Researcher: The target is an NHL repeat containing protein from Bdelloidea: MDKYGFLYVSDHNKNEVRRWKMGEYNNEGIVVAGGNGKGNKLNQLSNPSFMFVDEDQSVYVSDNNNHRVMKWRKDAKEGIVVAGGIGQGGNLNQLYYPEGVIVDNLGQIYVADSMNHRIMRWYEGKEEGEIVVGGNGQGYQSNQLYGPAGLSFDEEGNLYIADHFNHRIQKFEVIL

The starting minibinder is: MKIKIIIEFEGKVSELELEVDDDSRLVLSAAGASYTVDLAQLKNLEATRRNGKKVVIFRVRNLD

In silico complex, binder last:
Amino acid sequence: MDKYGFLYVSDHNKNEVRRWKMGEYNNEGIVVAGGNGKGNKLNQLSNPSFMFVDEDQSVYVSDNNNHRVMKWRKDAKEGIVVAGGIGQGGNLNQLYYPEGVIVDNLGQIYVADSMNHRIMRWYEGKEEGEIVVGGNGQGYQSNQLYGPAGLSFDEEGNLYIADHFNHRIQKFEVIL
Amino acid sequence: MKIKIIIEFEGKVSELELEVDDDSRLVLSAAGASYTVDLAQLKNLEATRRNGKKVVIFRVRNLD
């Protein structure tokens, strides 16, 4: 649905995601995630960063300082943890300052696990993710990343990664 | 601080004014595209983003 109908804004300092219908003005928007103070409760966020909005208007948000990715269904009063959220770390069930998040057509959640220098992939409800790219130490070699941030897919399903501290964009063909 | 966010998509232009902290970091998402804004280093910013064949233009202006 939200192909061009809404603007979503994640505000790091306000610990919330708000939306506005594009073309409407003079309104405060609607809080769609967080907005209940900074913290780690299911209705809170702590320094949220990137987000992805699916066709059902669910908001996937990287809850950066809580080392988790949250999913907030449309009109939900709280989110659910869909990745990480058991403490910062490098294990397959953990994240470390997650940034970019996107979701493919199969419902797979891709997360730039920035300070673990890897891209993780999770299905909702799974305890562990799997490493898709990186996880071979921080660095600039083709199998390494350094603080990855933004993620996107092209029309062919290739994953593009903003390899932030290496100052480059990397392209990966995702094998399903 | 006060900013204006301008979104151009498929010939439509939408504007929104926000009060934000001058050291916050925002992520804007519209039409499946996103743009990260670091307000501590804000000038009049513009980014063009793609979502498939669709093009979204983000502009952010400091109004203070």

Modeller: Every structure and binding effect here is computed rather than measured.

Researcher: What does the binder substitution V27I do?

Modeller: Predicted binding is essentially unchanged, so the starting design remains the parent, the design we build on. Either residue makes a backbone hydrogen bond with target S10 and rests against target S49 and F50. The extra methyl group finds no new partner.

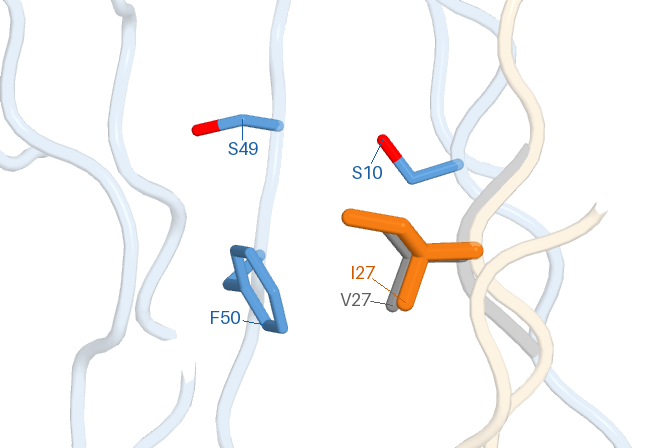
V27I beside target S10, S49 and F50, with the old side chain gray, the new one orange and target residues blue. Here and below, any dashes link polar atoms that lie close in one sampled model; a bond that most other predictions lack is treated as absent in the text.

Researcher: And S34V, in the binder's fourth strand?

Modeller: That is a predicted gain, and it is carried forward. Serine has no stable target contact, whereas valine packs against target F50. Covering an aromatic ring with a nonpolar side chain probably helps, even though binder S29 loses contact with target M51.

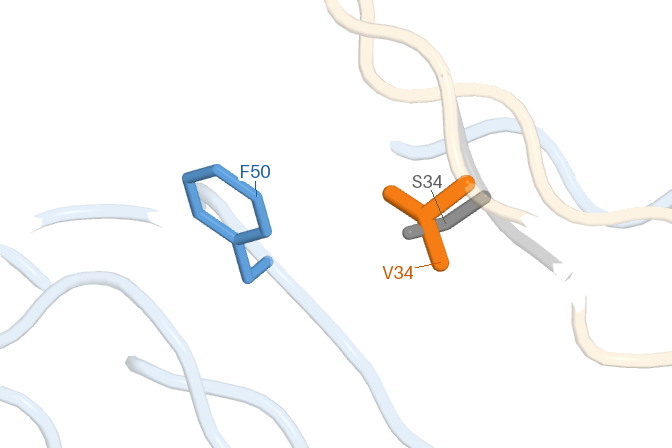
S34V beside target F50.

Researcher: What about E15Q with A30G?

Modeller: The pair is predicted to bind more weakly and is dropped. Glutamine only grazes target Y25, where glutamate packed, and glycine loses alanine's faint contact with target M22. Binder S14 loses its hydrogen bond to target G23, and binder A31 and K54 leave target Y4. Glycine may loosen the third strand, but neither substitution is isolated.

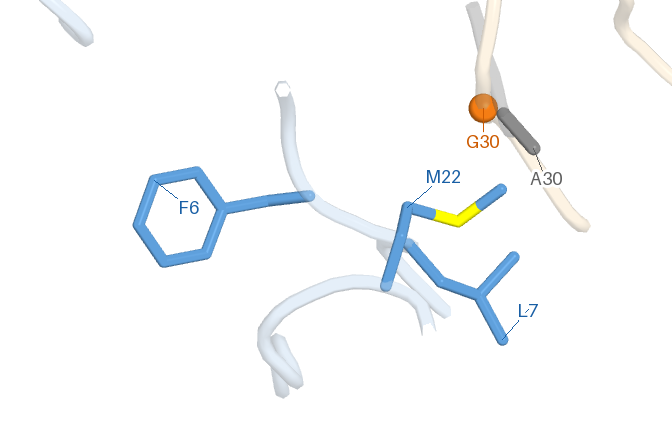
A30G beside target F6, L7 and M22.

Researcher: How do D23Q and V27I fare together?

Modeller: They come out level with the parent, which stays. In the binder loop, glutamine gives up aspartate's hydrogen bond to target N13. Isoleucine keeps the backbone pairing but lacks this parent's contact with target M51. Neither lost contact seems essential.

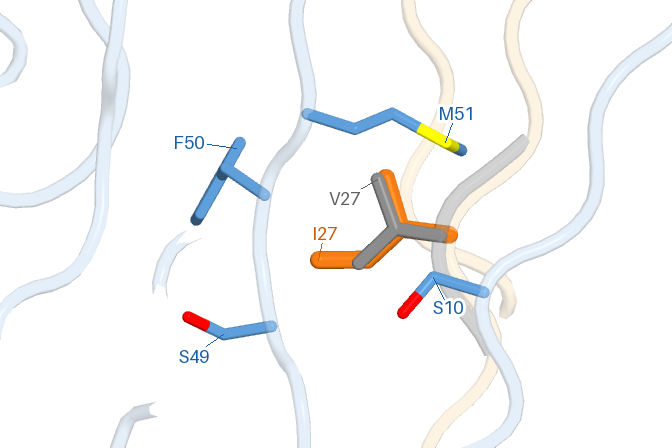
V27I beside target S10, S49, F50 and M51.

Researcher: The next step combines I7M, S14Q and E19W.

Modeller: It gives a large predicted loss and is discarded. In the parent, binder I7 touches target L7 and M22, binder S14 meets target M22 and G23, and the backbone of binder E19 bonds to target K14. The variant cannot be placed reliably, so crowding by larger side chains is only a guess.

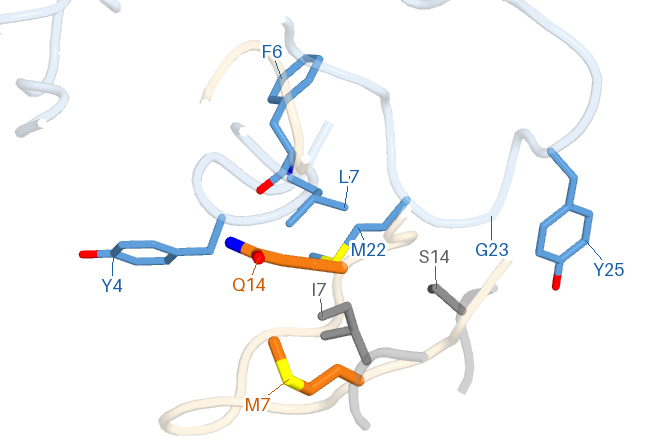
S14Q and I7M overlaid on the parent's pose, beside target Y4, F6, L7, M22, G23 and Y25.

Researcher: And D21H with S29V?

Modeller: This pair underperforms in silico, so the parent stands. Valine adds packing against target M51, but histidine loses aspartate's hydrogen bond to target N13. Binder V27 also leaves target M51, and binder K12 replaces A31 and K54 against target Y4. The loss cannot be assigned to either substitution alone.

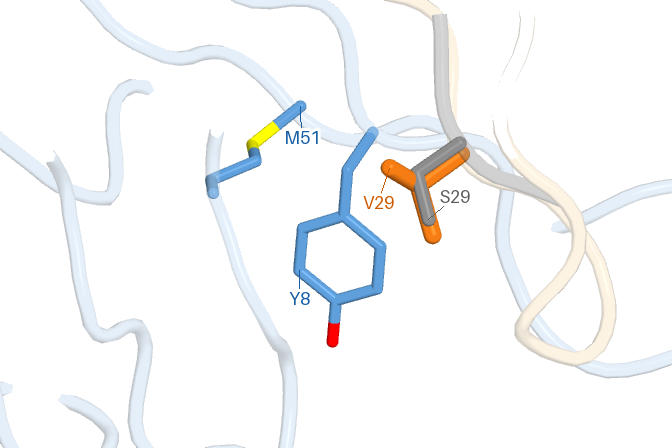
S29V beside target Y8 and M51.

Researcher: What happens with D22P and Y35T?

Modeller: The calculation favors them, and both join the parent. Neither position holds a lasting target contact before or after. Binder T36 now reaches target F50, while binder D21 loses its hydrogen bond to target N13. The effect may be indirect, since proline stiffens loops and threonine suits strands, but the contacts do not settle it.

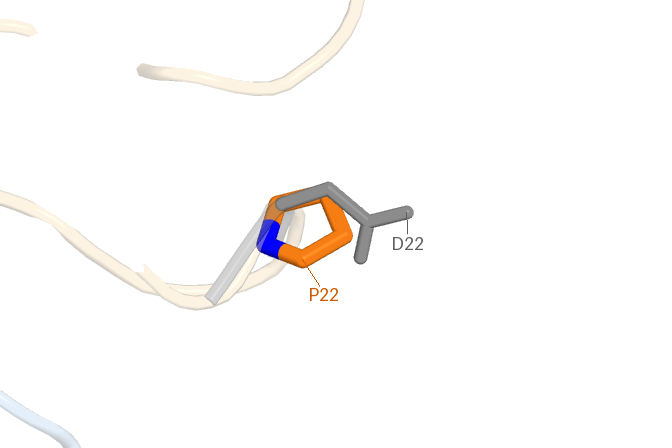
D22P, with no target residue near enough to draw.

Researcher: What about E15Y, S24T and R25D?

Modeller: That variant is predicted to bind far more weakly and is set aside. It has no trustworthy bound arrangement. In the parent, binder S24 hydrogen-bonds to target D11 and N13, while binder R25 pairs with target H12 and forms a salt bridge with target E99. Aspartate would put like charges together, a plausible cause, though the other substitutions may contribute.

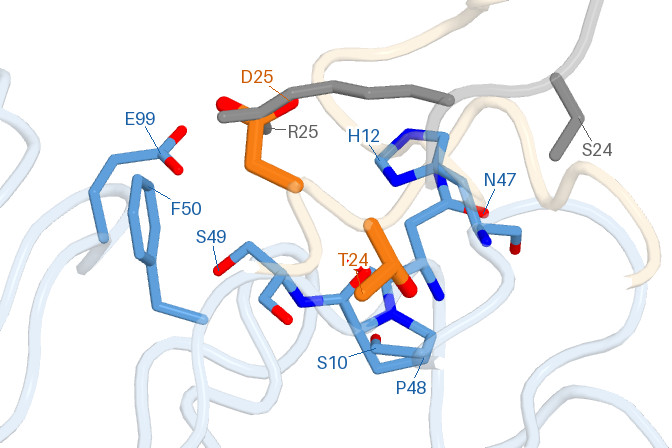
R25D and S24T overlaid on the parent's pose, beside target S10, H12, N47, P48, S49, F50 and E99.

Researcher: And K12A, S29V and A30Y?

Modeller: This design is predicted to bind more tightly and becomes the parent. Where alanine barely reached the target, binder Y30 lies against target G5, F6, L7 and M22 and hydrogen-bonds to the G5 backbone. Binder V29 gains target M51, and binder A12 gains target K3 and Y4. Nearby, binder I5 takes over from I7 against target L7. Tyrosine's ring plausibly fills a largely hydrophobic patch, but the credit belongs to the set.

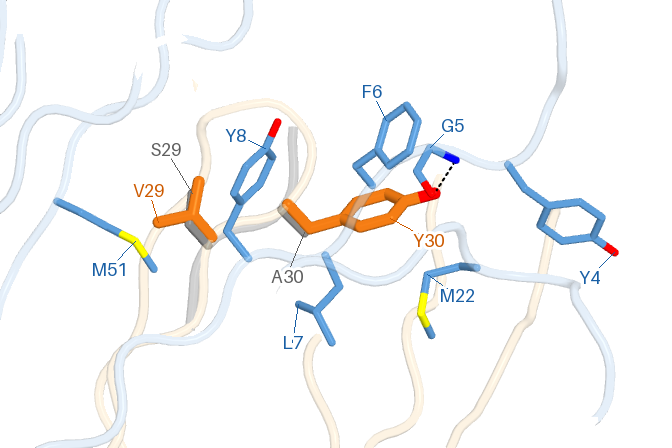
A30Y and S29V beside target Y4, G5, F6, L7, Y8, M22 and M51.

Researcher: What does V29L do on that background?

Modeller: It makes no appreciable predicted difference, so valine stays. Leucine keeps the backbone bond to target Y8 and extends the packing from target M51 to Y8, F52 and V53. Touching more residues does not necessarily improve a design.

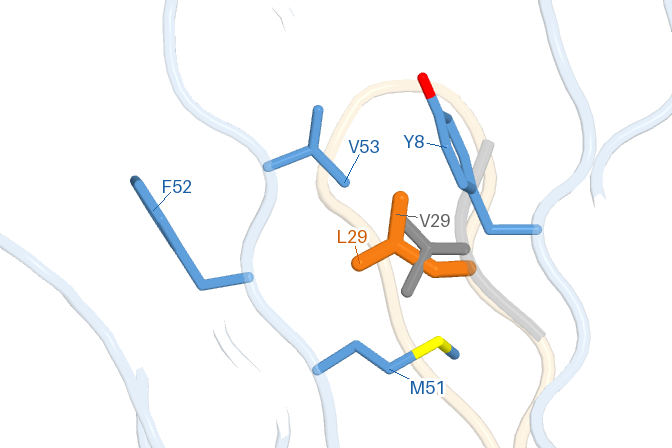
V29L beside target Y8, M51, F52 and V53.

Researcher: And V27N?

Modeller: The calculation is indifferent, and the parent is retained. Asparagine keeps valine's contacts and adds a hydrogen bond to the backbone of target S49, while binder V34 loses target F50. These changes may offset each other.

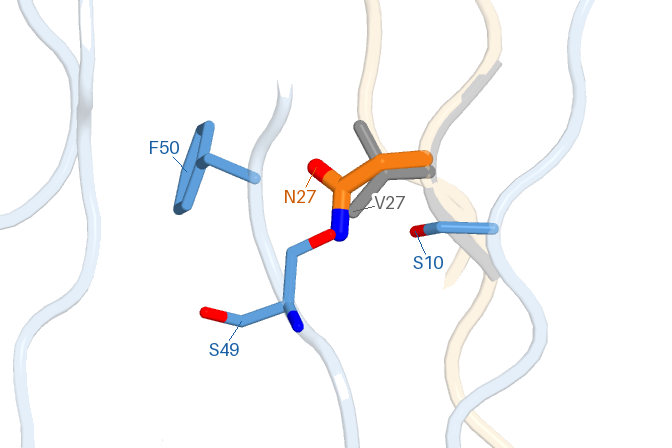
V27N beside target S10, S49 and F50.

Researcher: What about I7V, in the first strand?

Modeller: It is neutral in silico and is not kept. In this parent, isoleucine only brushes target L7 and M22, and valine does likewise, so there is apparently little to lose.

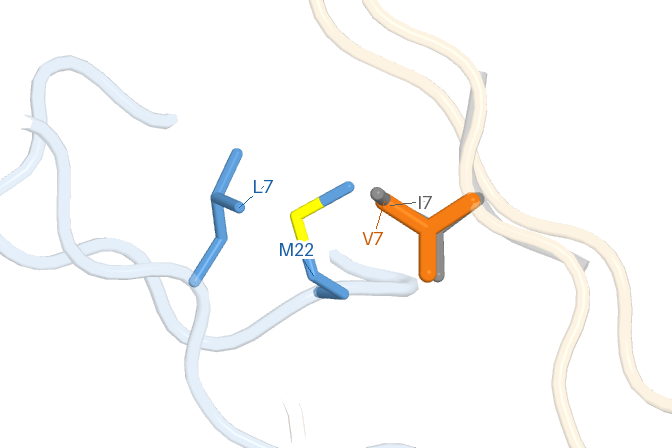
I7V beside target L7 and M22.

Researcher: How does V27I fare in the current parent?

Modeller: Predicted binding again holds steady, and valine remains. Both residues pair with target S10 and sit against target S49 and F50.

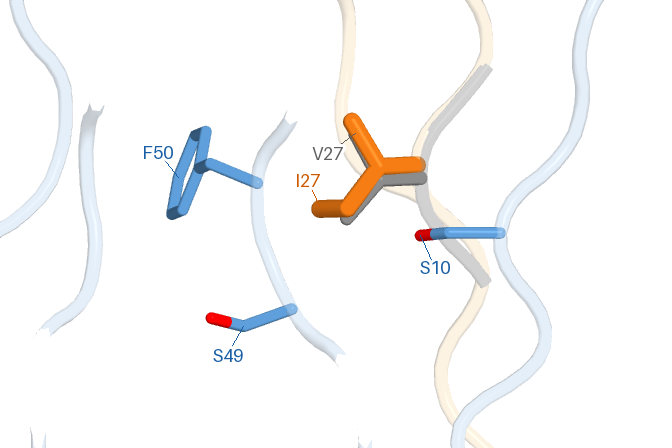
V27I beside target S10, S49 and F50.

Researcher: The next step brings L26F, V34L and F58R.

Modeller: It is strongly disfavored by the calculation and is dropped. Phenylalanine meets target V9 and D11 just as leucine did, but binder L34 loses target F50, and binder R58 loses a slight contact with target L7. The backbone bond from binder E19 to target K14 also disappears. Lost nonpolar packing or a disturbed binder fold could be responsible.

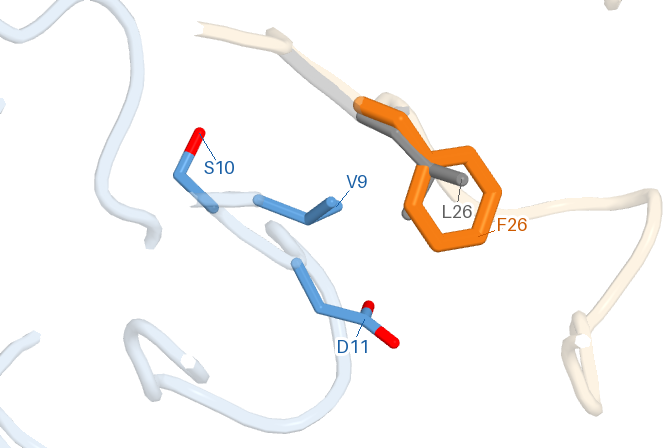
L26F beside target V9, S10 and D11.

Researcher: And S14D, L16S and L28F?

Modeller: The predicted loss is large, so none is kept. In the parent, binder S14 touches target Y4 and M22, binder L16 covers target W20 and M22, and binder L28 meets target V9. Charged and polar replacements probably suit that greasy surface poorly, and phenylalanine may not fit, but the variant's placement is too uncertain to tell.

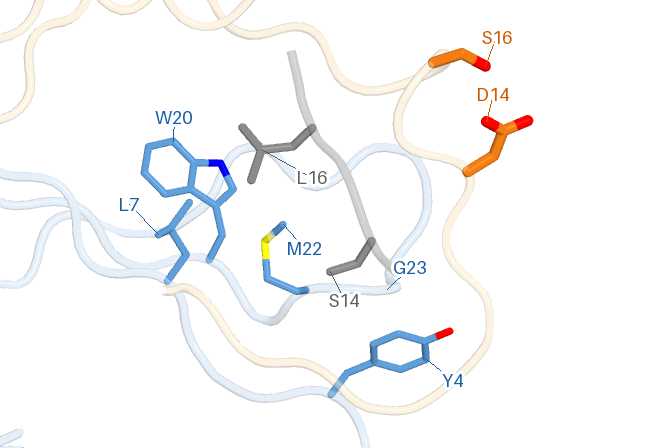
L16S and S14D overlaid on the parent's pose, beside target Y4, L7, W20, M22 and G23.

Researcher: What about E15V, V29I and F58W?

Modeller: They roughly tie with the parent in silico and are not adopted. Binder position 15 stays marginal, and isoleucine reproduces valine's contacts. Tryptophan packs against target L7, which phenylalanine only skimmed, but binder I5, S14 and L16 each lose some packing, perhaps cancelling any benefit.

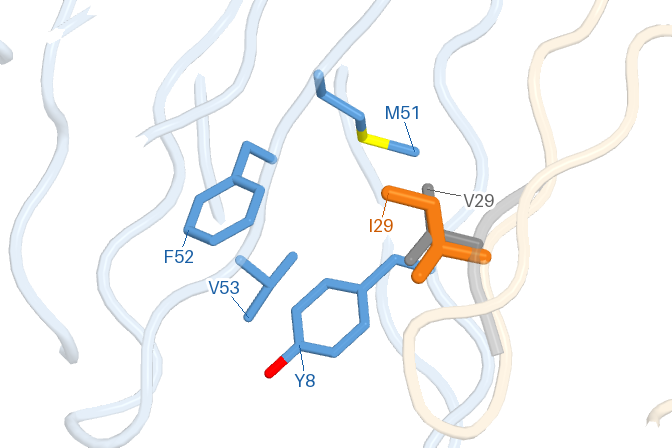
V29I beside target Y8, M51, F52 and V53.

Researcher: And V27I with A31G?

Modeller: Neither gain nor loss is predicted, so the parent stays. Isoleucine keeps valine's partners, and glycine, like alanine, hardly reaches target F6. Binder K53 loses contact with target E155 at no evident cost.

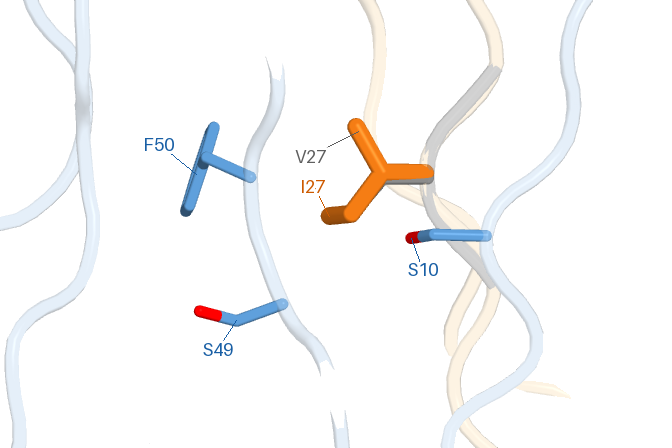
V27I beside target S10, S49 and F50.

Researcher: How about I5W, E15I and D21N?

Modeller: The combination is predicted to bind much more weakly and is rejected. Despite its size, tryptophan only grazes target L7, where isoleucine packed. Asparagine similarly slips away from target N13, and binder position 15 remains peripheral. Binder E19 loses its backbone bond to target K14. A bulky ring may distort the binder's sheet, though this step does not isolate it.

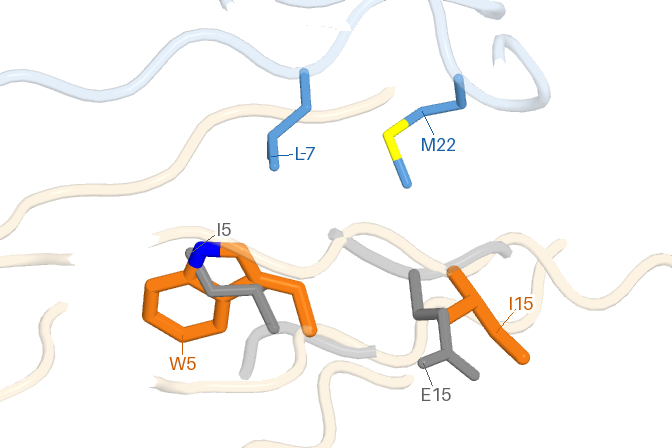
I5W and E15I beside target L7 and M22.

Researcher: Which design is best overall?

Modeller: The one carrying K12A, D22P, S29V, A30Y, S34V and Y35T. It is strongly favored over the start by the calculation, and its interface is confidently predicted. Its sequence is: MKIKIIIEFEGAVSELELEVDPDSRLVLVYAGAVTTVDLAQLKNLEATRRNGKKVVIFRVRNLD

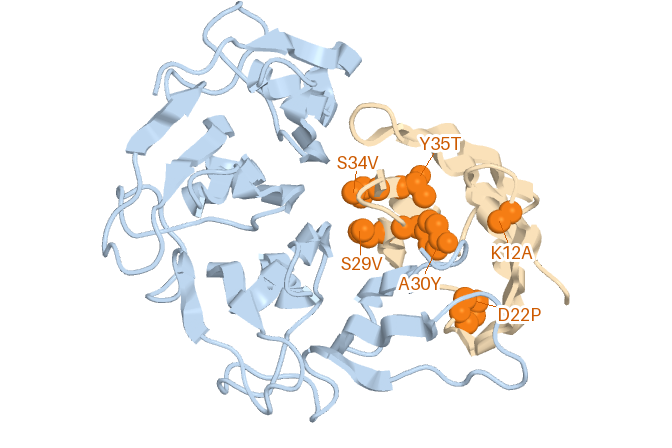
The final complex, with the target pale blue, the binder pale orange and side chains that differ from the start as orange spheres.

Researcher: What does this target want from a binder?

Modeller: The predictions favor a strand that pairs through its backbone, with binder positions 25, 27 and 29 bonding to target H12, S10 and Y8. Side chains have some latitude: valine, isoleucine or asparagine serves at 27, and valine, leucine or isoleucine at 29.

Around that strand, they favor nonpolar cover. The clearest case is binder V34 on target F50. The best design also places binder Y30 across target G5 to L7, binder I5 on target L7, binder L16 and L18 on target W20, binder L26 and L28 on target V9, and the small binder residues A12 and S14 by target Y4. At the polar end, it keeps binder S24 bonded to target D11 and N13, and the positive binder R25 opposite target E99.

The predictions disfavor combinations that reverse the charge at binder position 25, put aspartate at 14 and serine at 16, place glycine at 30, or introduce bulky aromatics at 5, 26 or 28. Each of those comes with other substitutions, so they are cautions rather than isolated causes.